# A minibinder on the N-terminal helices of an ECF sigma factor

The surface covered by the binder lay near the N-terminus of an ECF-subfamily RNA polymerase sigma-70 factor from Paraglaciecola. Its helices presented a tryptophan among aliphatic side chains, bordered by polar and acidic groups. A 63-residue minibinder met this patch with its first two helices.

Target sequence: MKRNSEHILTEWLVVNCQLGDAEALQQLMKIWYPKLLRYAYRQLGDQQKAQDAVQNTFEVVAKTIRKIKDPGSFAKWVYQILQHKGVDIIRQKQRQDRLSNEYVQFQDLHTAEQACVNDGSEDFEFEQLLSDLQPQLYQLVHLHYLEGFTMLEISEMLAIPAGTIKSRLHQARKLIQSNLQNSKSSQSGDIK

Starting binder: SLQRMRDFARYLFRQRGERGADLFREFIEGYSELNGYSDEETARLQAAGDVMAAEARPEWLAQ

Structure prediction before any mutation:
Amino acid sequence: MKRNSEHILTEWLVVNCQLGDAEALQQLMKIWYPKLLRYAYRQLGDQQKAQDAVQNTFEVVAKTIRKIKDPGSFAKWVYQILQHKGVDIIRQKQRQDRLSNEYVQFQDLHTAEQACVNDGSEDFEFEQLLSDLQPQLYQLVHLHYLEGFTMLEISEMLAIPAGTIKSRLHQARKLIQSNLQNSKSSQSGDIK
Amino acid sequence: SLQRMRDFARYLFRQRGERGADLFREFIEGYSELNGYSDEETARLQAAGDVMAAEARPEWLAQ
């Protein structure tokens, strides 16, 4: 589904949720769950924690959706809730790691990334281009290019100066371009 | 329902001005995909949607 069509359909669904349409709420969750999960996974590095953050976000959405004054702002609103829930989970992990003794076991993120990327089709190749981005760069690419937030909106959401966001997005574009050129070289056959 | 769609077209004009008609067409595209409509069903809904948008357009945008 095109991004603009998805955002306008979301606006329709929010309006209907505010009118009490329970089917609209289910459809809204169905549309938004994959994007929120992908975003949360790249932030948290753990599939179960990402699922928990998204579930907690939808619980808040269900309770408070009638209070949104502008249905067109749902995307910003839901990512702000998710960001807050992600921070809470990070703080809980830091407490648990300290309480579970001084040893912290590193988990292989490569396996978890492939589990998140395998939704099939042509999108798989684009997700591979993004898979090499550091989590903080991916976060900005997701919010700006995939969701269409402005630098100012992202600055408010993440508490990061807009100039820093601009320079990090420039860095991310260069890394994506480099990965695309390396992918073409591999497909055309290397010196092997 | 059709009445909720007409109300939504009016909402889009109120919120987005002249862009309301184009955004309503984008809504119909997303709605059709969500409900699994065929290309023919989508084209028929778009044609009905263009009529709904013309009817929903506020007079103050005619200037």

All structures and binding outcomes were predicted by computer rather than measured, with designs judged by a model's score for the interface. Each variant was made from, and compared with, the running best, initially the starting binder.

## The tryptophan patch and its borders

R4H replaced a first-helix arginine that lay against target W12 and L19, hydrogen-bonded to N16 and formed a salt bridge with D21. The variant was a poorer predicted binder. Histidine kept only the hydrogen bond, probably lacking the reach and charge for the rest, and binder Y11 lost target P71.

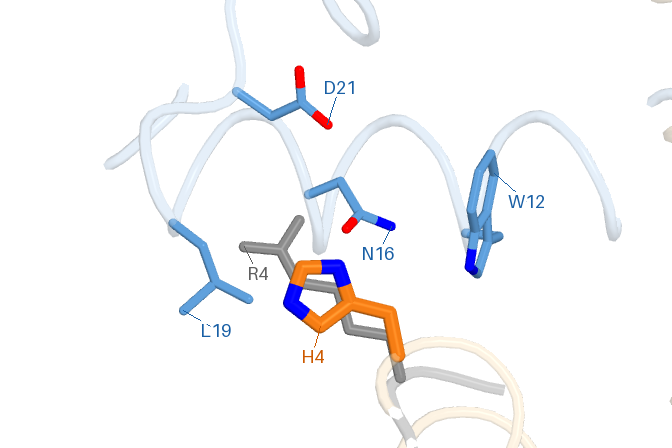
R4H beside target W12, N16, L19 and D21, with the old side chain gray, the new one orange and target residues blue. In every panel, a dashed line is a polar contact in that particular model; the text follows the consensus of the predictions, so the two can differ.

E26Y and L34E altered the second helix, where E26 made a backbone hydrogen bond to target S5 and L34 nestled against target L9, Q27 and I31. The pair was far inferior by the score. The binder shifted, its new residues only grazing target R173 and Q177. Placing a charge against hydrocarbon may have been responsible, although neither substitution was isolated.

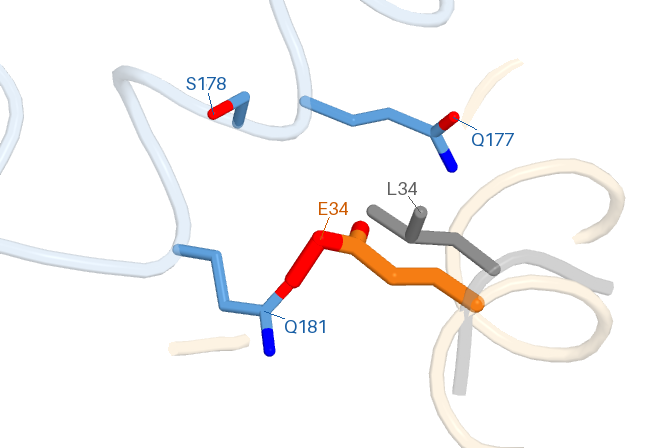
L34E near target Q177, S178 and Q181, with the old binder superimposed on the new pose.

F8Q exchanged a first-helix ring touching target I8, E11 and W12 for an amide. This was expected to hurt binding. Glutamine retained only W12, and despite gains elsewhere, the salt bridge from binder R16 to target E11 was among the contacts lost. The broad ring probably helped seat the helix.

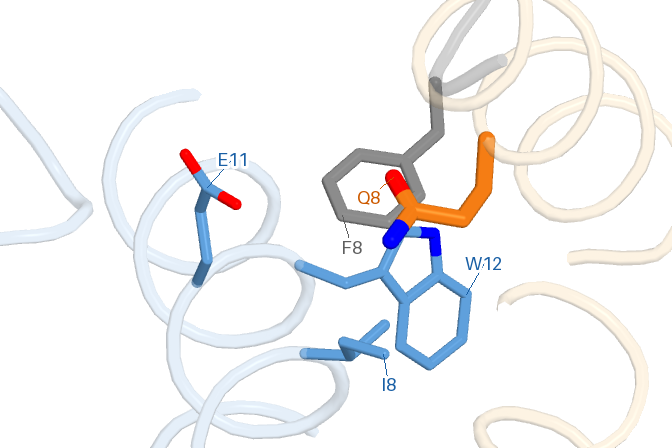
F8Q with target I8, E11 and W12.

R4I and E26S changed both the arginine paired with target D21 and the glutamate beside target S5. Predicted binding was much poorer. No reliable pose emerged, perhaps partly because isoleucine could not make arginine's polar bonds.

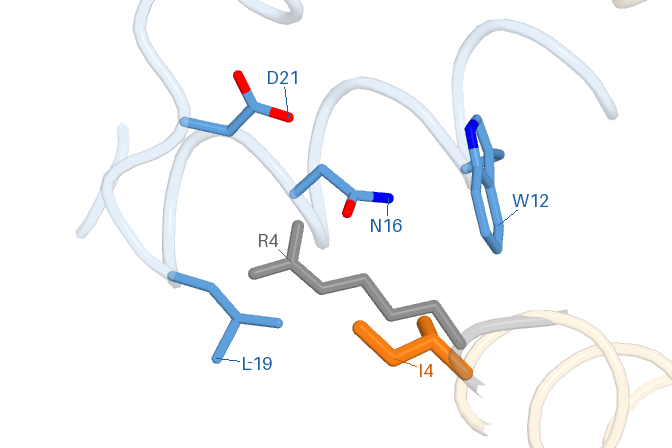
R4I with target W12, N16, L19 and D21.

## The hydrophobic face of the second helix

F27Y and L34Y placed tyrosines where F27 had covered target I8, L9 and W12, and L34 had met target L9, Q27 and I31. By the score, the variant was greatly inferior. Its placement became uncertain, and either hydroxyl might have been costly to bury.

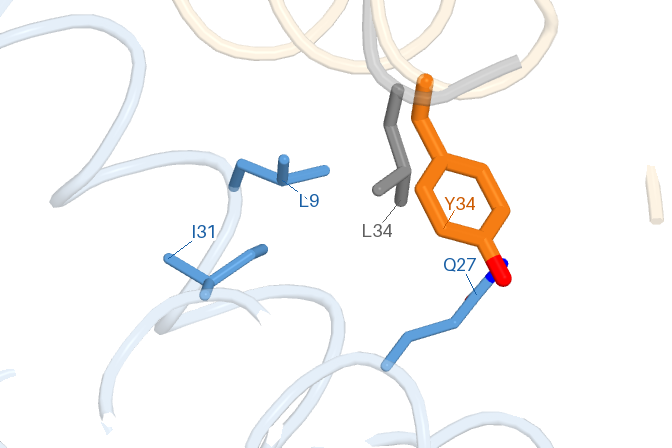
L34Y overlaid on the earlier pose, with target L9, Q27 and I31.

F27I alone replaced the ring over target I8, L9 and W12. The result was a much poorer predicted binder, with no dependable pose. Hydrophobicity was apparently insufficient, and isoleucine's branch near the backbone may have fitted badly.

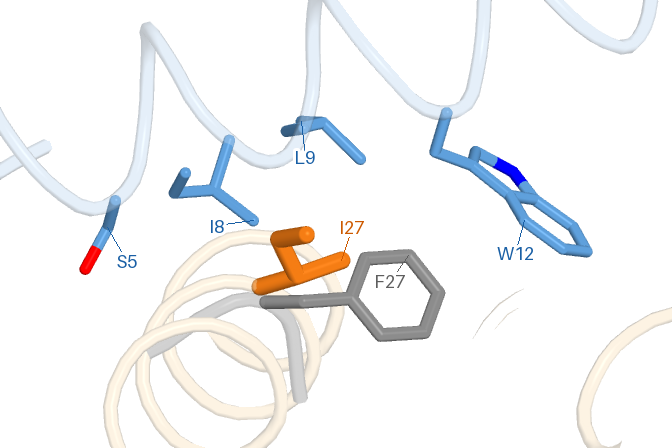
F27I overlaid on the earlier pose, with target S5, I8, L9 and W12.

Q15H changed a first-helix residue without a stable target contact, while Y31F removed the hydroxyl from a ring resting on target W12. Predicted binding was essentially unchanged, and neither was retained. Binder H15 stayed unengaged and F31 lay against target L9 instead, suggesting that the hydroxyl was dispensable.

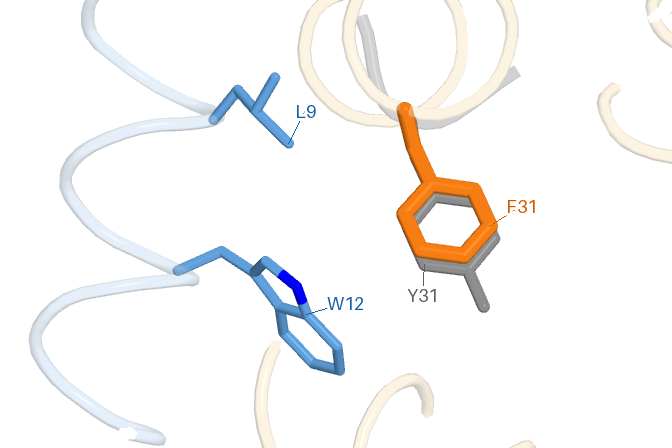
Y31F with target L9 and W12.

Y31F, at the contact with target W12, was next paired with L34A, which shortened the leucine touching target L9, Q27 and I31. Together they were expected to hurt severely. The binder could not be placed reliably. The earlier tolerance of Y31F pointed, without proof, to lost bulk at binder position 34.

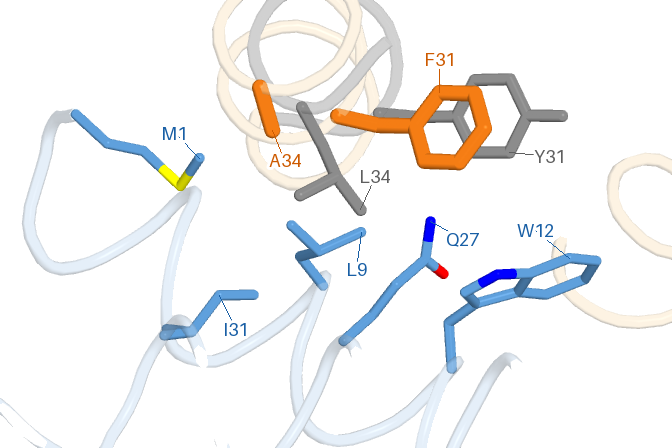
L34A and Y31F overlaid on the earlier pose, with target M1, L9, W12, Q27 and I31.

F27Y by itself added a hydroxyl to the ring contacting target I8, L9 and W12. It proved far inferior by the score and yielded no convincing complex. This nonpolar site probably offered the hydroxyl neither room nor a partner.

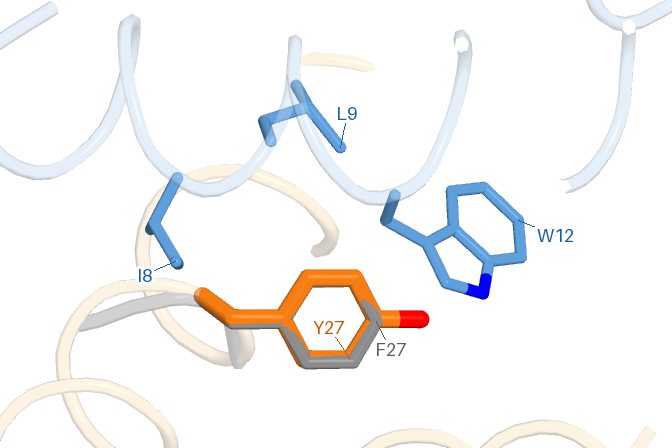
F27Y with target I8, L9 and W12.

## Side chains around target W12

R4Y and F27L replaced the arginine spanning target W12, N16, L19 and D21 and the phenylalanine over target I8, L9 and W12. The variant was a comparable predicted binder and was not adopted. Binder Y4 leaned on target N16 and L19, while L27 preserved the ring's partners, apparently fitting where isoleucine had not. Added packing elsewhere, including binder L12 against target I8, may have offset the missing salt bridge.

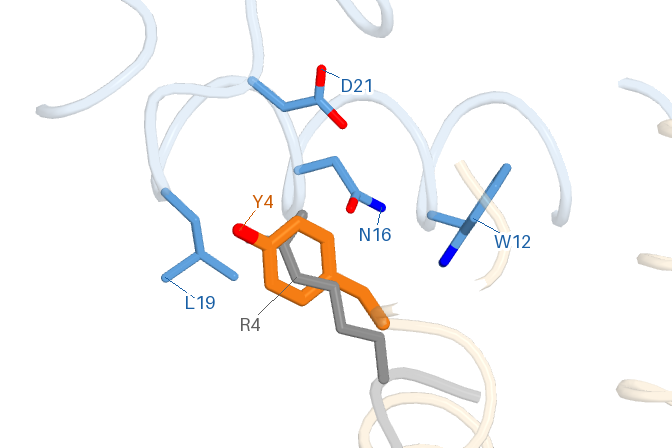
R4Y with target W12, N16, L19 and D21.

M5T shortened a first-helix methionine lying against target W12. Predicted binding became far poorer, and the pose was unresolved. Small, polar threonine probably could not cover the indole ring as a flexible nonpolar chain had.

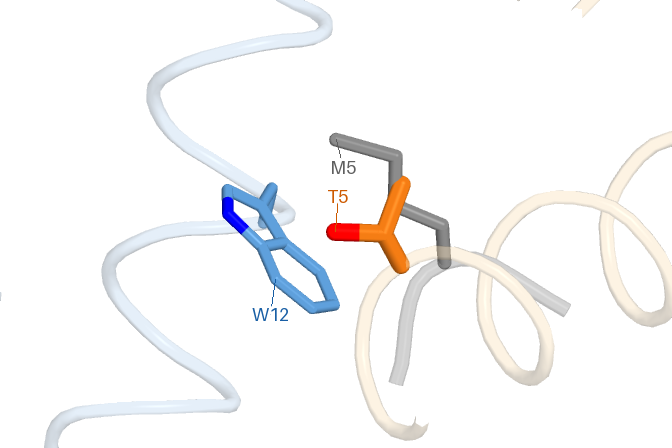
M5T with target W12.

M5L changed that same contact with target W12, alongside N35M at a second-helix residue that only brushed target Q27. The score hardly moved, so the running best stood. Binder L5 still met W12, suggesting that leucine could stand in for methionine, while M35 found no steady partner. Binder E33 lost its hydrogen bond to target M1, and L34 lost target I31.

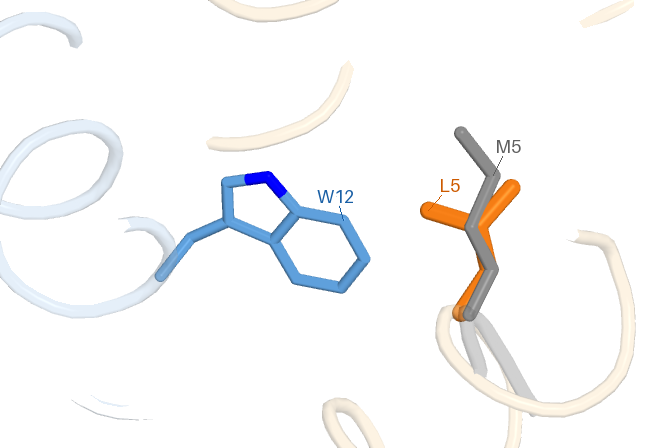
M5L with target W12.

## The end of the second helix

L34I rearranged the branching of the side chain against target L9, Q27 and I31. It was about equal by the score and was not kept. Isoleucine reached the same residues, implying some freedom of shape here.

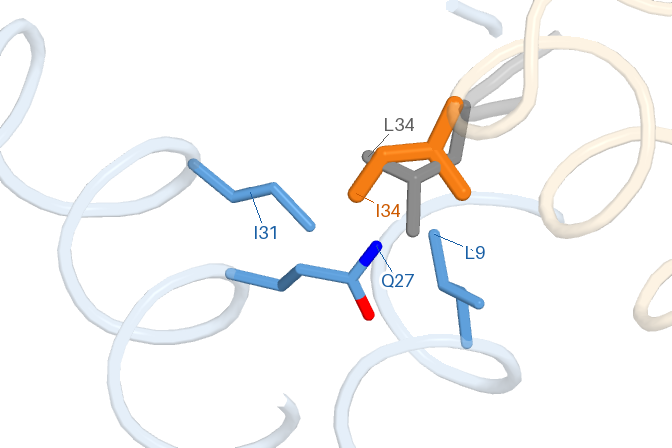
L34I with target L9, Q27 and I31.

E33D shortened a glutamate that touched target M1 and hydrogen-bonded to its backbone. The variant was a better predicted binder and became the running best. Aspartate still touched M1 but lacked the hydrogen bond, so the contacts did not explain the gain.

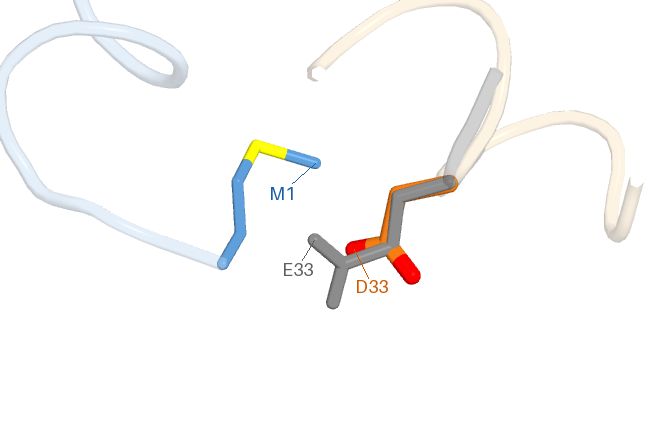
E33D with target M1.

## Target E11 and the neighbouring nonpolar surface

With E33D carried forward, R16I replaced the first-helix arginine that formed a salt bridge with target E11. The substitution was expected to hurt greatly. No trustworthy pose remained, consistent with the charge pair helping to orient the binder.

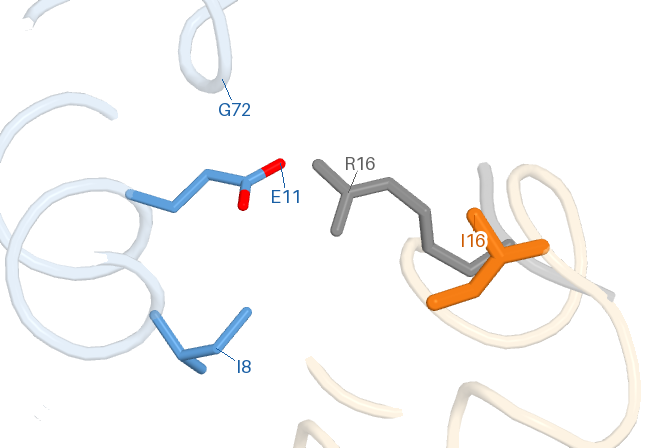
R16I overlaid on the earlier pose, with target I8, E11 and G72.

M5Q put an amide in place of the methionine on target W12. This variant was a far poorer predicted binder, without a well-defined pose. Glutamine roughly matched methionine in length, so polarity seemed the likely liability, as with threonine but not leucine.

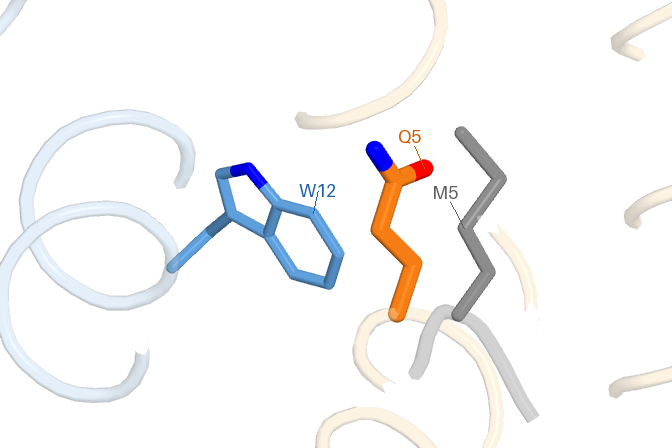
M5Q overlaid on the earlier pose, with target W12.

L34F enlarged the leucine against target L9, Q27 and I31, while P58A changed a third-helix proline with no lasting target contact. The pair was superior by the score, and both joined the running best. Binder F34 kept leucine's partners and added target K30, Y11 gained target V15, and A58 remained unengaged. Broader nonpolar packing was a plausible cause, but alanine might also have steadied its helix.

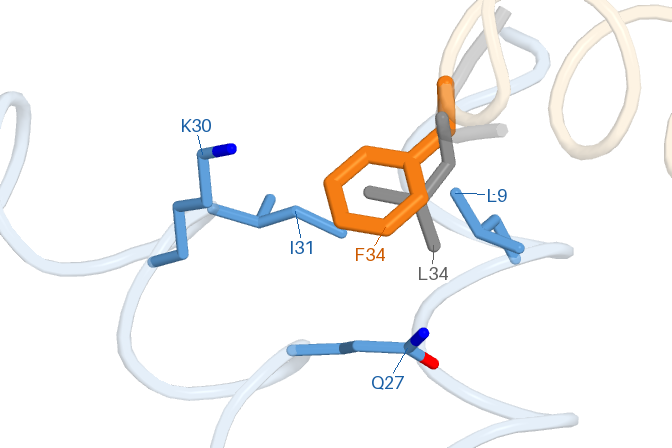
L34F with target L9, Q27, K30 and I31.

F8K introduced lysine where the ring had rested on target I8, E11 and W12. Modelled binding was much poorer, and no secure placement was found. Any attraction to E11 apparently could not replace the ring's packing, echoing the result with glutamine.

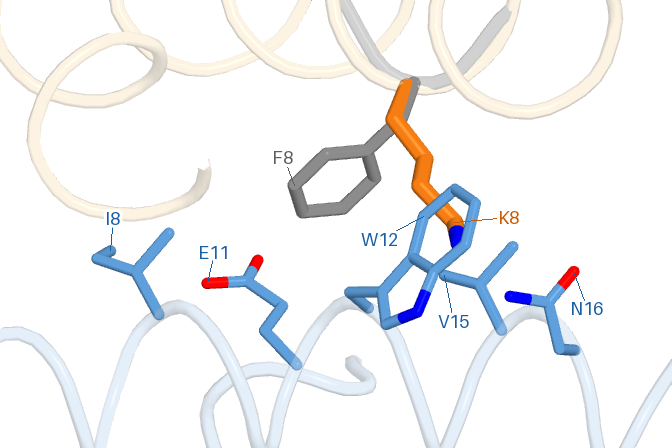
F8K overlaid on the earlier pose, with target I8, E11, W12, V15 and N16.

## The whole interface

The best design overall carried E33D, L34F and P58A. It was a far better predicted binder than the start, with a confidently modelled interface.

Final binder: SLQRMRDFARYLFRQRGERGADLFREFIEGYSDFNGYSDEETARLQAAGDVMAAEARAEWLAQ

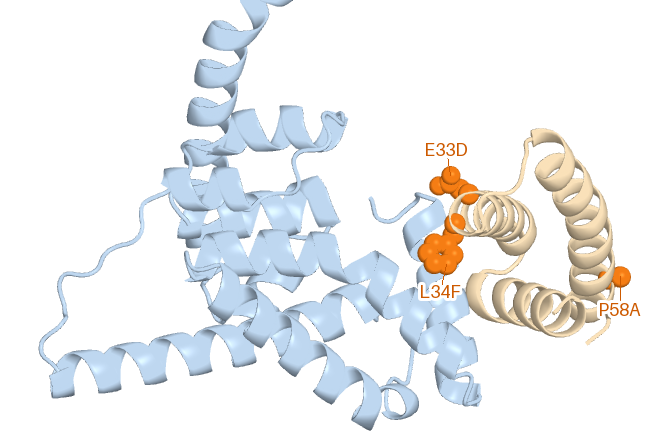
The final complex, with the target pale blue, the binder pale orange and the side chains changed by E33D, L34F and P58A as orange spheres.

The predictions favored nonpolar cover for target I8, L9, W12 and I31. On the binder, this meant methionine or leucine at position 5, phenylalanine at 8, phenylalanine or possibly leucine at 27, and an aromatic ring at 31. Position 34 suited a substantial hydrophobic side chain, with phenylalanine in the best design.

Around that core, they favored binder R16 opposite target E11 and, for unclear reasons, aspartate at binder position 33. Position 4 suited arginine reaching target N16 and D21, though tyrosine was tolerated alongside F27L. The predicted choices to avoid on the binder were polar residues at 5 or 8, histidine at 4, isoleucine at 16, tyrosine or isoleucine at 27 and, on evidence from paired substitutions only, a small or charged residue at 34.